# Mutating a nanobody against NusG

The target was the bacterial transcription termination/antitermination protein NusG.

Target sequence: MAKNWYAITTYSGYETQVKAALEERIKSEKMEDFFGQILIPREKEDESEKGKKKGSRKSFFPGYLFIEMELTEKTWHLVRHTPRVTNFVGGQNPTPVPEKQISSILNQMEEGGFKPKPKVVFEEGDCVRVIEGPFANFTGTVEEVKAERQKLKVLVSIFGRATPVELDYNQVEKTG

Starting nanobody, numbered sequentially along its chain: EVQLVESGGGLVQAGGSLRLSCVASGITSSFEFLAWYRQPPGNERDWVATIYGDGPTYADSVKGRFTVSRDNAKNTLYLQMNSLEPEDTATYYCWDLFEDIWGQGTLVTVSS

The predicted pose of the binder on its target:
């Protein structure tokens, strides 16, 4: 009932070590009842792609952790004095992180995070490139938009011939 | 409907300073989780700095030289860049975490 989410800053790159240290200290000081989850806002990695991963790690909140905790002088002190913790956001008077913001972070962690979630608006006449399927890398022009089903009828140019193909929004990208 | 527009980029000599701005319009959710990223020519987008509340974080390569700040009354995120080096040449983008949107970018070129 009294637990809320709080943000802390850490040394960038040490988020995992700080989480482990926090969990250790919570256990050793027998404060488990005052703490919940500790989140590192980091894109989920595909562990099967060792060697394919470029150094492009999309940690979308480097240097932050989010902690579900009851805020008291003792719990504040435990967290603040964990190695490589810089401070709470808000210092001695941290403001709880709204649940909507936590939910958004969790969703991005699960869904691969960095993918744009813009209002995807296609219009007739837009130029697109197919990025998935048997017509990948061919270009075309949007002939019809079926917005309720998120589908497009695209005239795909194949060796100079226009071929109508029905594609999903996620199978194409706009070209400019 | 939320849009981010970066400005303040340009050509500057090494050792110089620039101040970038990112103005948010059409605010519908949150202006609290904003970040600066940069994309050097021919390279991938790199994280520069993030600010949540009054708690900024910085990449090691810019720590001590760059300062991120926010003016909530103007819905504007700032990046003060000092002691610029040629390696800082990049297109700088701001990013809103909760809306998952990017601005169009502003080019910074640092000449030697």
């Amino acid at each position: 009932m009294a637990k809320n989410w709080y943000a802390i800053t850490t040394y960038s790159g040490y988020e995992t070590q700080v989480k482990a240290a926090l969990e250790e200290r919570i256990k050793s000081e027998k404060m488990e009842d005052f703490f919940g989850q500790i989140l590192i806002p980091r894109e989920k990695e595909d562990e099967s792609e060792k060697g394919k991963k470029k150094g492009s790690r999309k940690s979308f909140f480097p240097g932050y952790l989010f902690i579900e905790m009851e805020l008291t002088e003792k719990t504040w002190h435990l967290v603040r004095h964990t190695p490589r913790v810089t401070n709470f956001v808000g210092g001695q008077n941290p403001t709880p992180v709204p649940e909507k913001q936590i939910s958004s972070i969790l969703n991005q962690m699960e869904e691969g995070g960095f993918k744009p979630k813009p209002k995807v608006v296609f219009e007739e006449g837009d130029c697109v490139r197919v990025i998935e399927g048997p017509f990948a890398n061919f270009t075309g022009t949007v002939e019809e938009v079926k917005a309720e089903r998120q589908k497009l009828k695209v005239l795909v140019s194949i060796f100079g011939r226009a071929t109508p193909v029905e594609l999903d929004y996620n199978q194409v990208e706009k070209t400019g | 409907e939320v849009q981010l527009v970066e400005s303040g980029g340009g050509l500057v000599q090494a050792g110089g300073s620039l101040r970038l701005s990112c103005v948010a319009s059409g605010i519908t959710s949150s202006f609290e989780f904003l970040a600066w990223y940069r994309q050097p020519p021919g390279n991938e987008r790199d994280w520069v700095a993030t600010i949540y509340g009054d708690g900024p974080t910085y990449a090691d390569s810019v720590k001590g030289r760059f300062t991120v700040s926010r003016d909530n009354a103007k819905n504007t995120l700032y990046l003060q860049m000092n002691s610029l080096e040629p390696e800082d040449t990049a297109t700088y983008y701001c990013w809103d975490l909760f809306e998952d949107i990017w601005g169009q970018g502003t080019l910074v070129t640092v000449s030697s």

Every structure and binding outcome here was predicted by computation, and none was measured.

## The CDR1 and CDR2 loops

Gly55→Ser, in the nanobody's CDR2, made no appreciable difference in silico. Neither the starting design nor the mutant could be placed reliably on NusG, so the added hydroxyl had no identifiable partner. The starting design remained the parent sequence, the best so far and the basis for the next mutant.

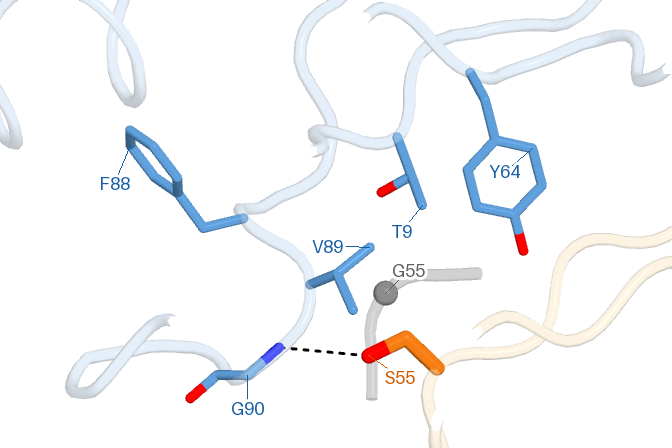
Gly55→Ser with target Tyr64, Phe88 and Val89, showing the old side chain in gray, the new one in orange and target residues in blue. Here and below, any dashes link polar atoms that lie close in one sampled model; the description keeps to bonds found in a majority of the models.

Tyr58→Ile, also in CDR2, left the prediction about level and was not kept. Exchanging an aromatic ring for a branched aliphatic group left the binding mode unresolved.

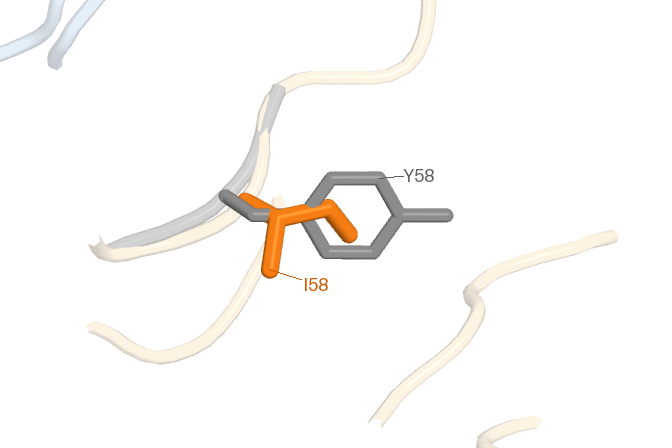
Tyr58→Ile, with the old binder laid onto the new pose and no target residue near enough to draw.

Phe33→Tyr, in CDR1, underperformed the parent sequence in silico. The mutation added only a hydroxyl to the ring, but without a dependable complex its cost could not be traced to a contact.

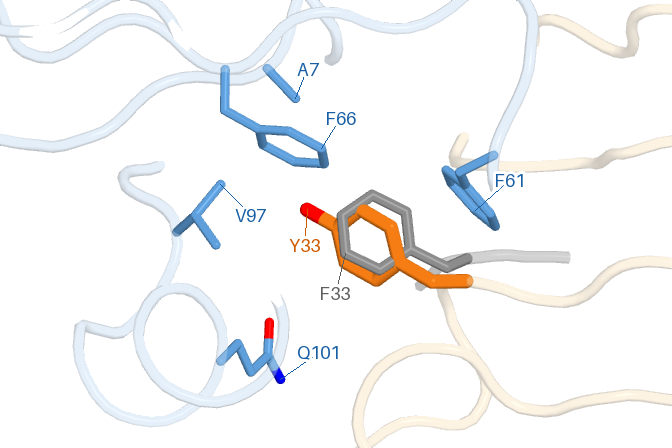
Phe33→Tyr with target Phe61, Phe66 and Gln101.

Thr57→Glu was disfavored by the calculation. It put a longer, negatively charged side chain into CDR2, and again the placement was too uncertain to explain the result.

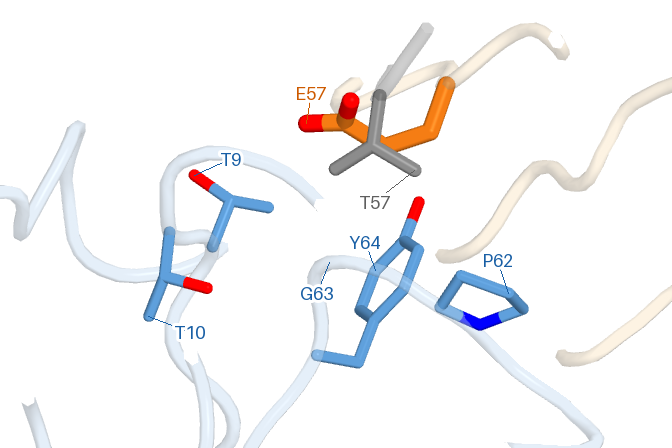
Thr57→Glu with target Thr9, Pro62 and Tyr64.

Tyr52→Glu was expected to hurt binding. A broad aromatic surface in CDR2 gave way to a carboxylate, with no reliable pose before or after. The parent sequence was still the starting design.

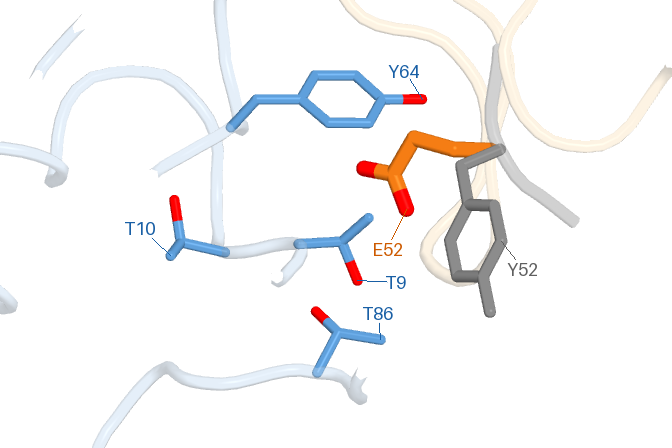
Tyr52→Glu with target Thr9, Tyr64 and Thr86, the old binder laid onto the new pose.

## CDR3 and the helix bearing target Gln108

Leu97→Lys + Asp100→Arg, both in CDR3, outperformed the parent sequence by a wide margin in silico and replaced it. The nanobody now had a well-defined pose. Its Lys97 lay against target Phe61, hydrogen-bonded to the backbone of target Phe60, and used its own backbone to bond with target Gln108.

The nanobody's Arg100 formed a salt bridge with target Glu111 and rested along Gln108 and the Lys115–Pro116–Lys117 loop segment. Arginine suited such a site, offering a long stalk for packing and a positive tip for the carboxylate. Because the mutations arrived together, this mutant could not apportion the gain between them.

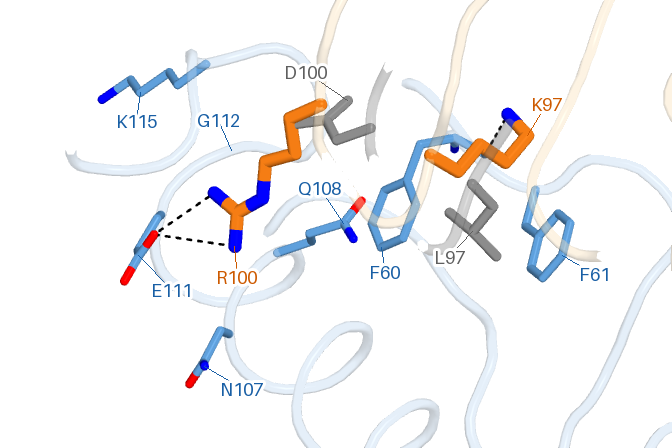
Leu97→Lys + Asp100→Arg with target Phe60, Phe61, Gln108 and Glu111.

Lys97→Ile was favored by the calculation and carried forward. The hydrogen bond to target Phe60 disappeared, while the packing on Phe61 and the backbone bond to Gln108 survived. The lysine's amino group was therefore dispensable. A compact nonpolar side chain probably served better beside the phenyl ring, sparing the cost of partly burying a charge.

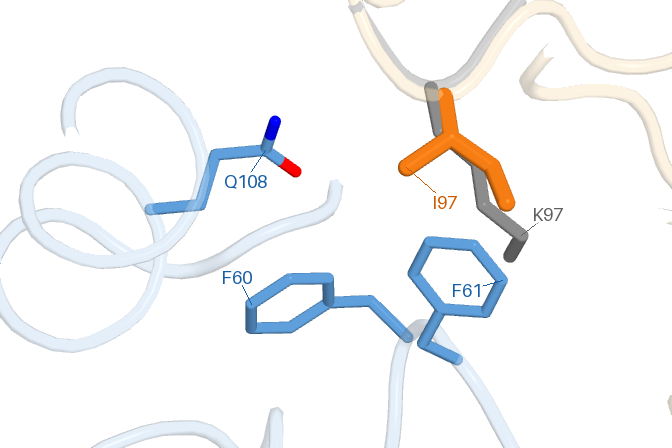
Lys97→Ile with target Phe60, Phe61 and Gln108.

## Around target Phe61 and Gln101

Phe33→Lys + Tyr52→Val underperformed badly in silico and was discarded. In the parent sequence, Phe33 had touched target Phe61 and Gln101. Tyr52 had covered target Ala7, Tyr64, Val89 and Val97, hydrogen-bonding to Gln101 and, through its backbone, to Tyr64. The mutant had no reliable pose. A charge introduced at a largely nonpolar surface and the removal of a large ring were both plausible causes, and the pair could not distinguish them.

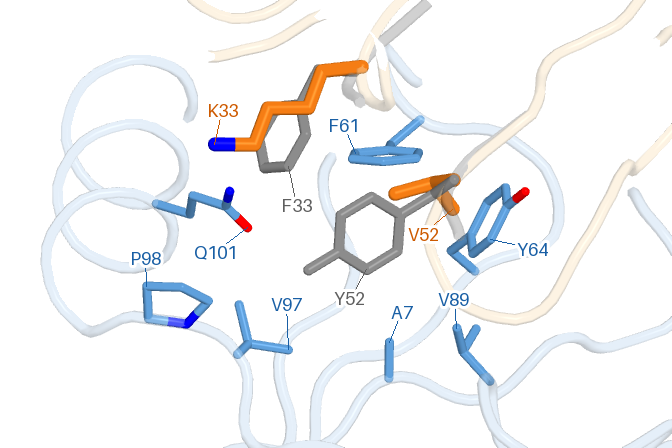
Phe33→Lys + Tyr52→Val, laid onto the earlier design's pose, with target Phe61, Tyr64, Val89 and Gln101.

The calculation strongly disfavored Phe98→Asn in CDR3, so the phenylalanine stayed. Its ring had packed against Ser104 in the target helix, whereas asparagine only grazed Ser104, Gln108 and Lys117. The nanobody's Arg100 also lost its contact with target Pro116. A small polar amide apparently could not fill the space against the helix, and the neighboring part of CDR3 may have loosened as a result.

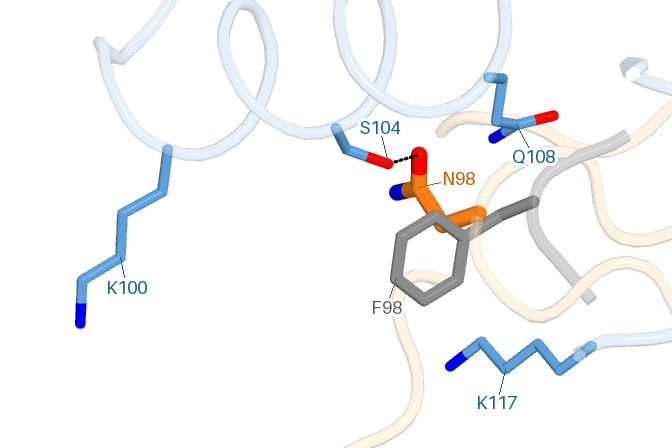
Phe98→Asn with target Ser104, Gln108 and Lys117.

Phe33→Pro was expected to help binding and joined the parent sequence. Proline kept the contact with target Phe61 but gave up the one with Gln101, and its neighbors adjusted. The backbone of the nanobody's Phe31 gained a hydrogen bond to Gln101, while Tyr52 traded packing on target Val89 and Val97 for Phe66 and Gln101. The smaller, rigid ring may have made room for these contacts or steadied CDR1. That reading was compatible with the poorer showing of bulky tyrosine and charged lysine here, although neither had been a clean test.

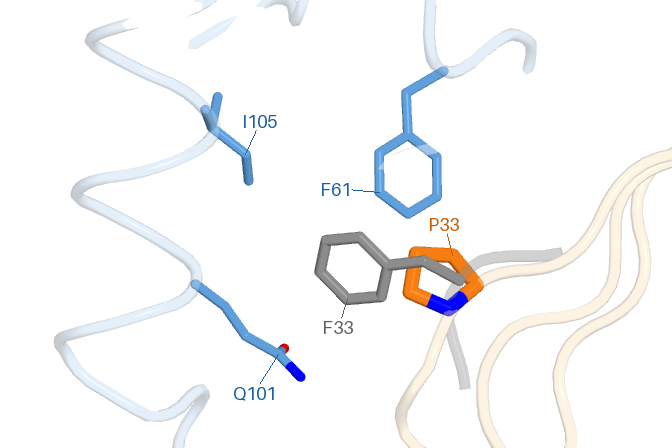
Phe33→Pro with target Phe61, Gln101 and Ile105.

## The CDR2 and CDR3 edges of the interface

Arg100→Asp, which restored the original CDR3 residue, underperformed in silico and was dropped. Arginine had paired with target Glu111 and packed on Gln108, Pro116 and Lys117, but the short aspartate merely brushed Lys115. The pose shifted, separating the nanobody's framework Tyr37 from target Phe114 and breaking the backbone bond from Ile97 to target Gln108. This single mutation showed that Arg100 contributed in its own right, perhaps by holding neighboring contacts in place.

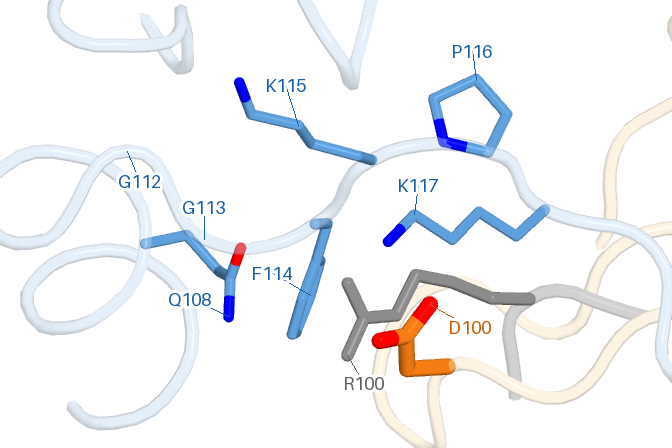
Arg100→Asp with target Gln108, Phe114, Lys115 and Lys117.

Gly55→Ser, made this time in the current parent sequence, outperformed it in silico and was retained. Serine preserved glycine's backbone hydrogen bond to target Tyr64 and added packing against Val89. The same mutation had been neutral in the starting design, which suggested that so small an addition could pay off only once CDR2 was seated on the target.

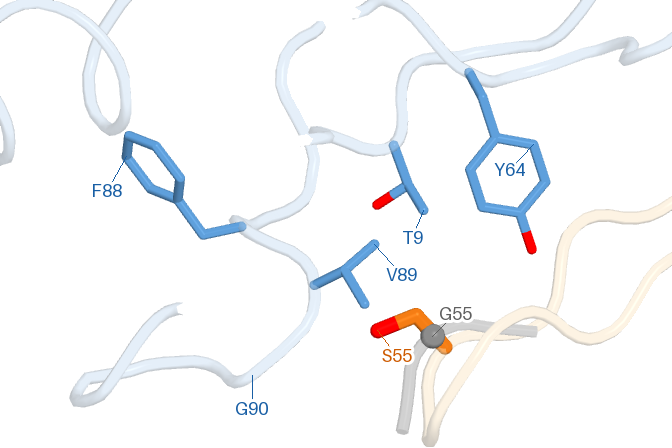
Gly55→Ser with target Tyr64, Phe88 and Val89.

Arg100→Glu was expected to hurt binding severely and was not adopted. Glutamate still reached target Gln108 and Lys117, but lost the salt bridge to Glu111, the packing on Lys115 and Pro116, and a hydrogen bond to the Lys115 backbone. The adjacent nanobody residue, Glu99, also lost its salt bridge to target Lys117. Both acidic replacements had thus fared poorly despite the nearby lysines. Pairing with Glu111 seemed to matter more than the positive charge of the surrounding loop.

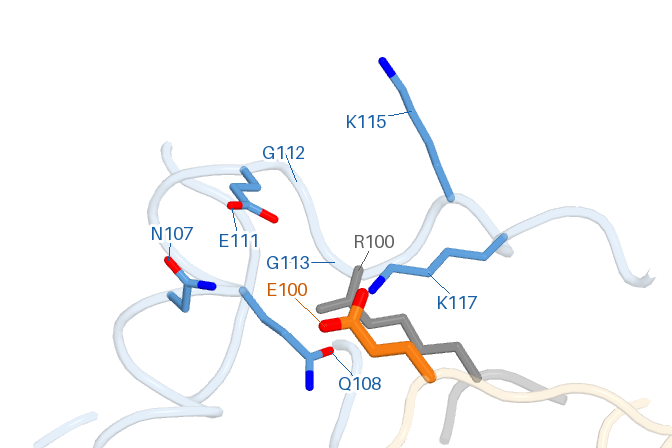
Arg100→Glu with target Gln108, Glu111, Lys115 and Lys117.

## CDR2 and the strand bearing target Val89

Gly53→Pro was neither favored nor disfavored by the calculation, and the parent sequence kept its glycine. Proline packed against target Val89, which glycine had scarcely reached. However, the nanobody's Phe31 lost its contact with target Pro98 and its backbone bond to Gln101, and Tyr52 came away from target Ala7. The local gain appeared to be offset by these losses.

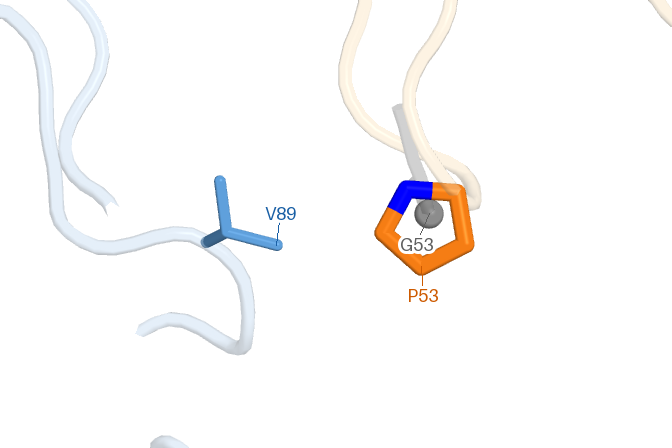
Gly53→Pro with target Val89.

Tyr52→Arg greatly underperformed in silico and was rejected. Tyrosine had packed against target Ala7, Phe61, Tyr64, Phe66, Val89 and Gln101 while hydrogen-bonding to Tyr64 and Gln101. With arginine, no dependable pose remained. Glutamate, valine (in a double mutant) and arginine had all accompanied poorer predictions, suggesting that this mostly nonpolar site needed a broad, uncharged ring rather than length or hydrophobicity alone.

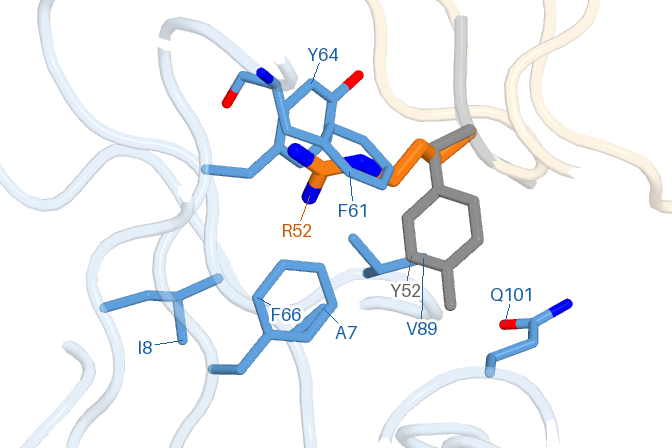
Tyr52→Arg, laid onto the earlier design's pose, with target Phe61, Tyr64, Phe66, Val89 and Gln101.

## The complete interface

The best design carried Phe33→Pro + Gly55→Ser + Leu97→Ile + Asp100→Arg. It far outperformed the starting nanobody in silico, and its interface was predicted with confidence.

Final sequence: EVQLVESGGGLVQAGGSLRLSCVASGITSSFEPLAWYRQPPGNERDWVATIYGDSPTYADSVKGRFTVSRDNAKNTLYLQMNSLEPEDTATYYCWDIFERIWGQGTLVTVSS

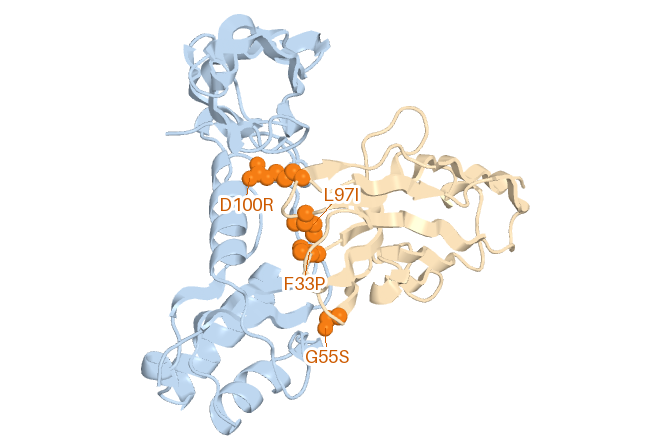
The final complex, with the target in pale blue, the nanobody in pale orange and side chains that differ from the start as orange spheres.

The predictions favored a binder that covered NusG's aromatic patch at Phe61, Tyr64 and Phe66 with uncharged side chains. Nanobody Tyr52 supplied a broad ring with hydrogen-bonding capacity, Pro33 and Ile97 gave compact nonpolar contacts with Phe61, and Phe98 spanned Phe61 and the helix at Gln101, Ser104 and Ile105. At the edges, the calculation preferred a small serine at position 55 against target Val89 and a long, positive arginine at position 100 reaching target Glu111.

Other modelled contacts were never tested directly by mutation. These included nanobody Glu99 and Asp46 pairing with target Lys117 and Lys58, respectively, and nanobody Tyr37 and Trp95 packing on target Phe114.

The predictions argued against a charged residue at position 52, a small polar one at 98 and an acid at 100, and they gave no net reward for a new contact that came at the expense of its neighbors.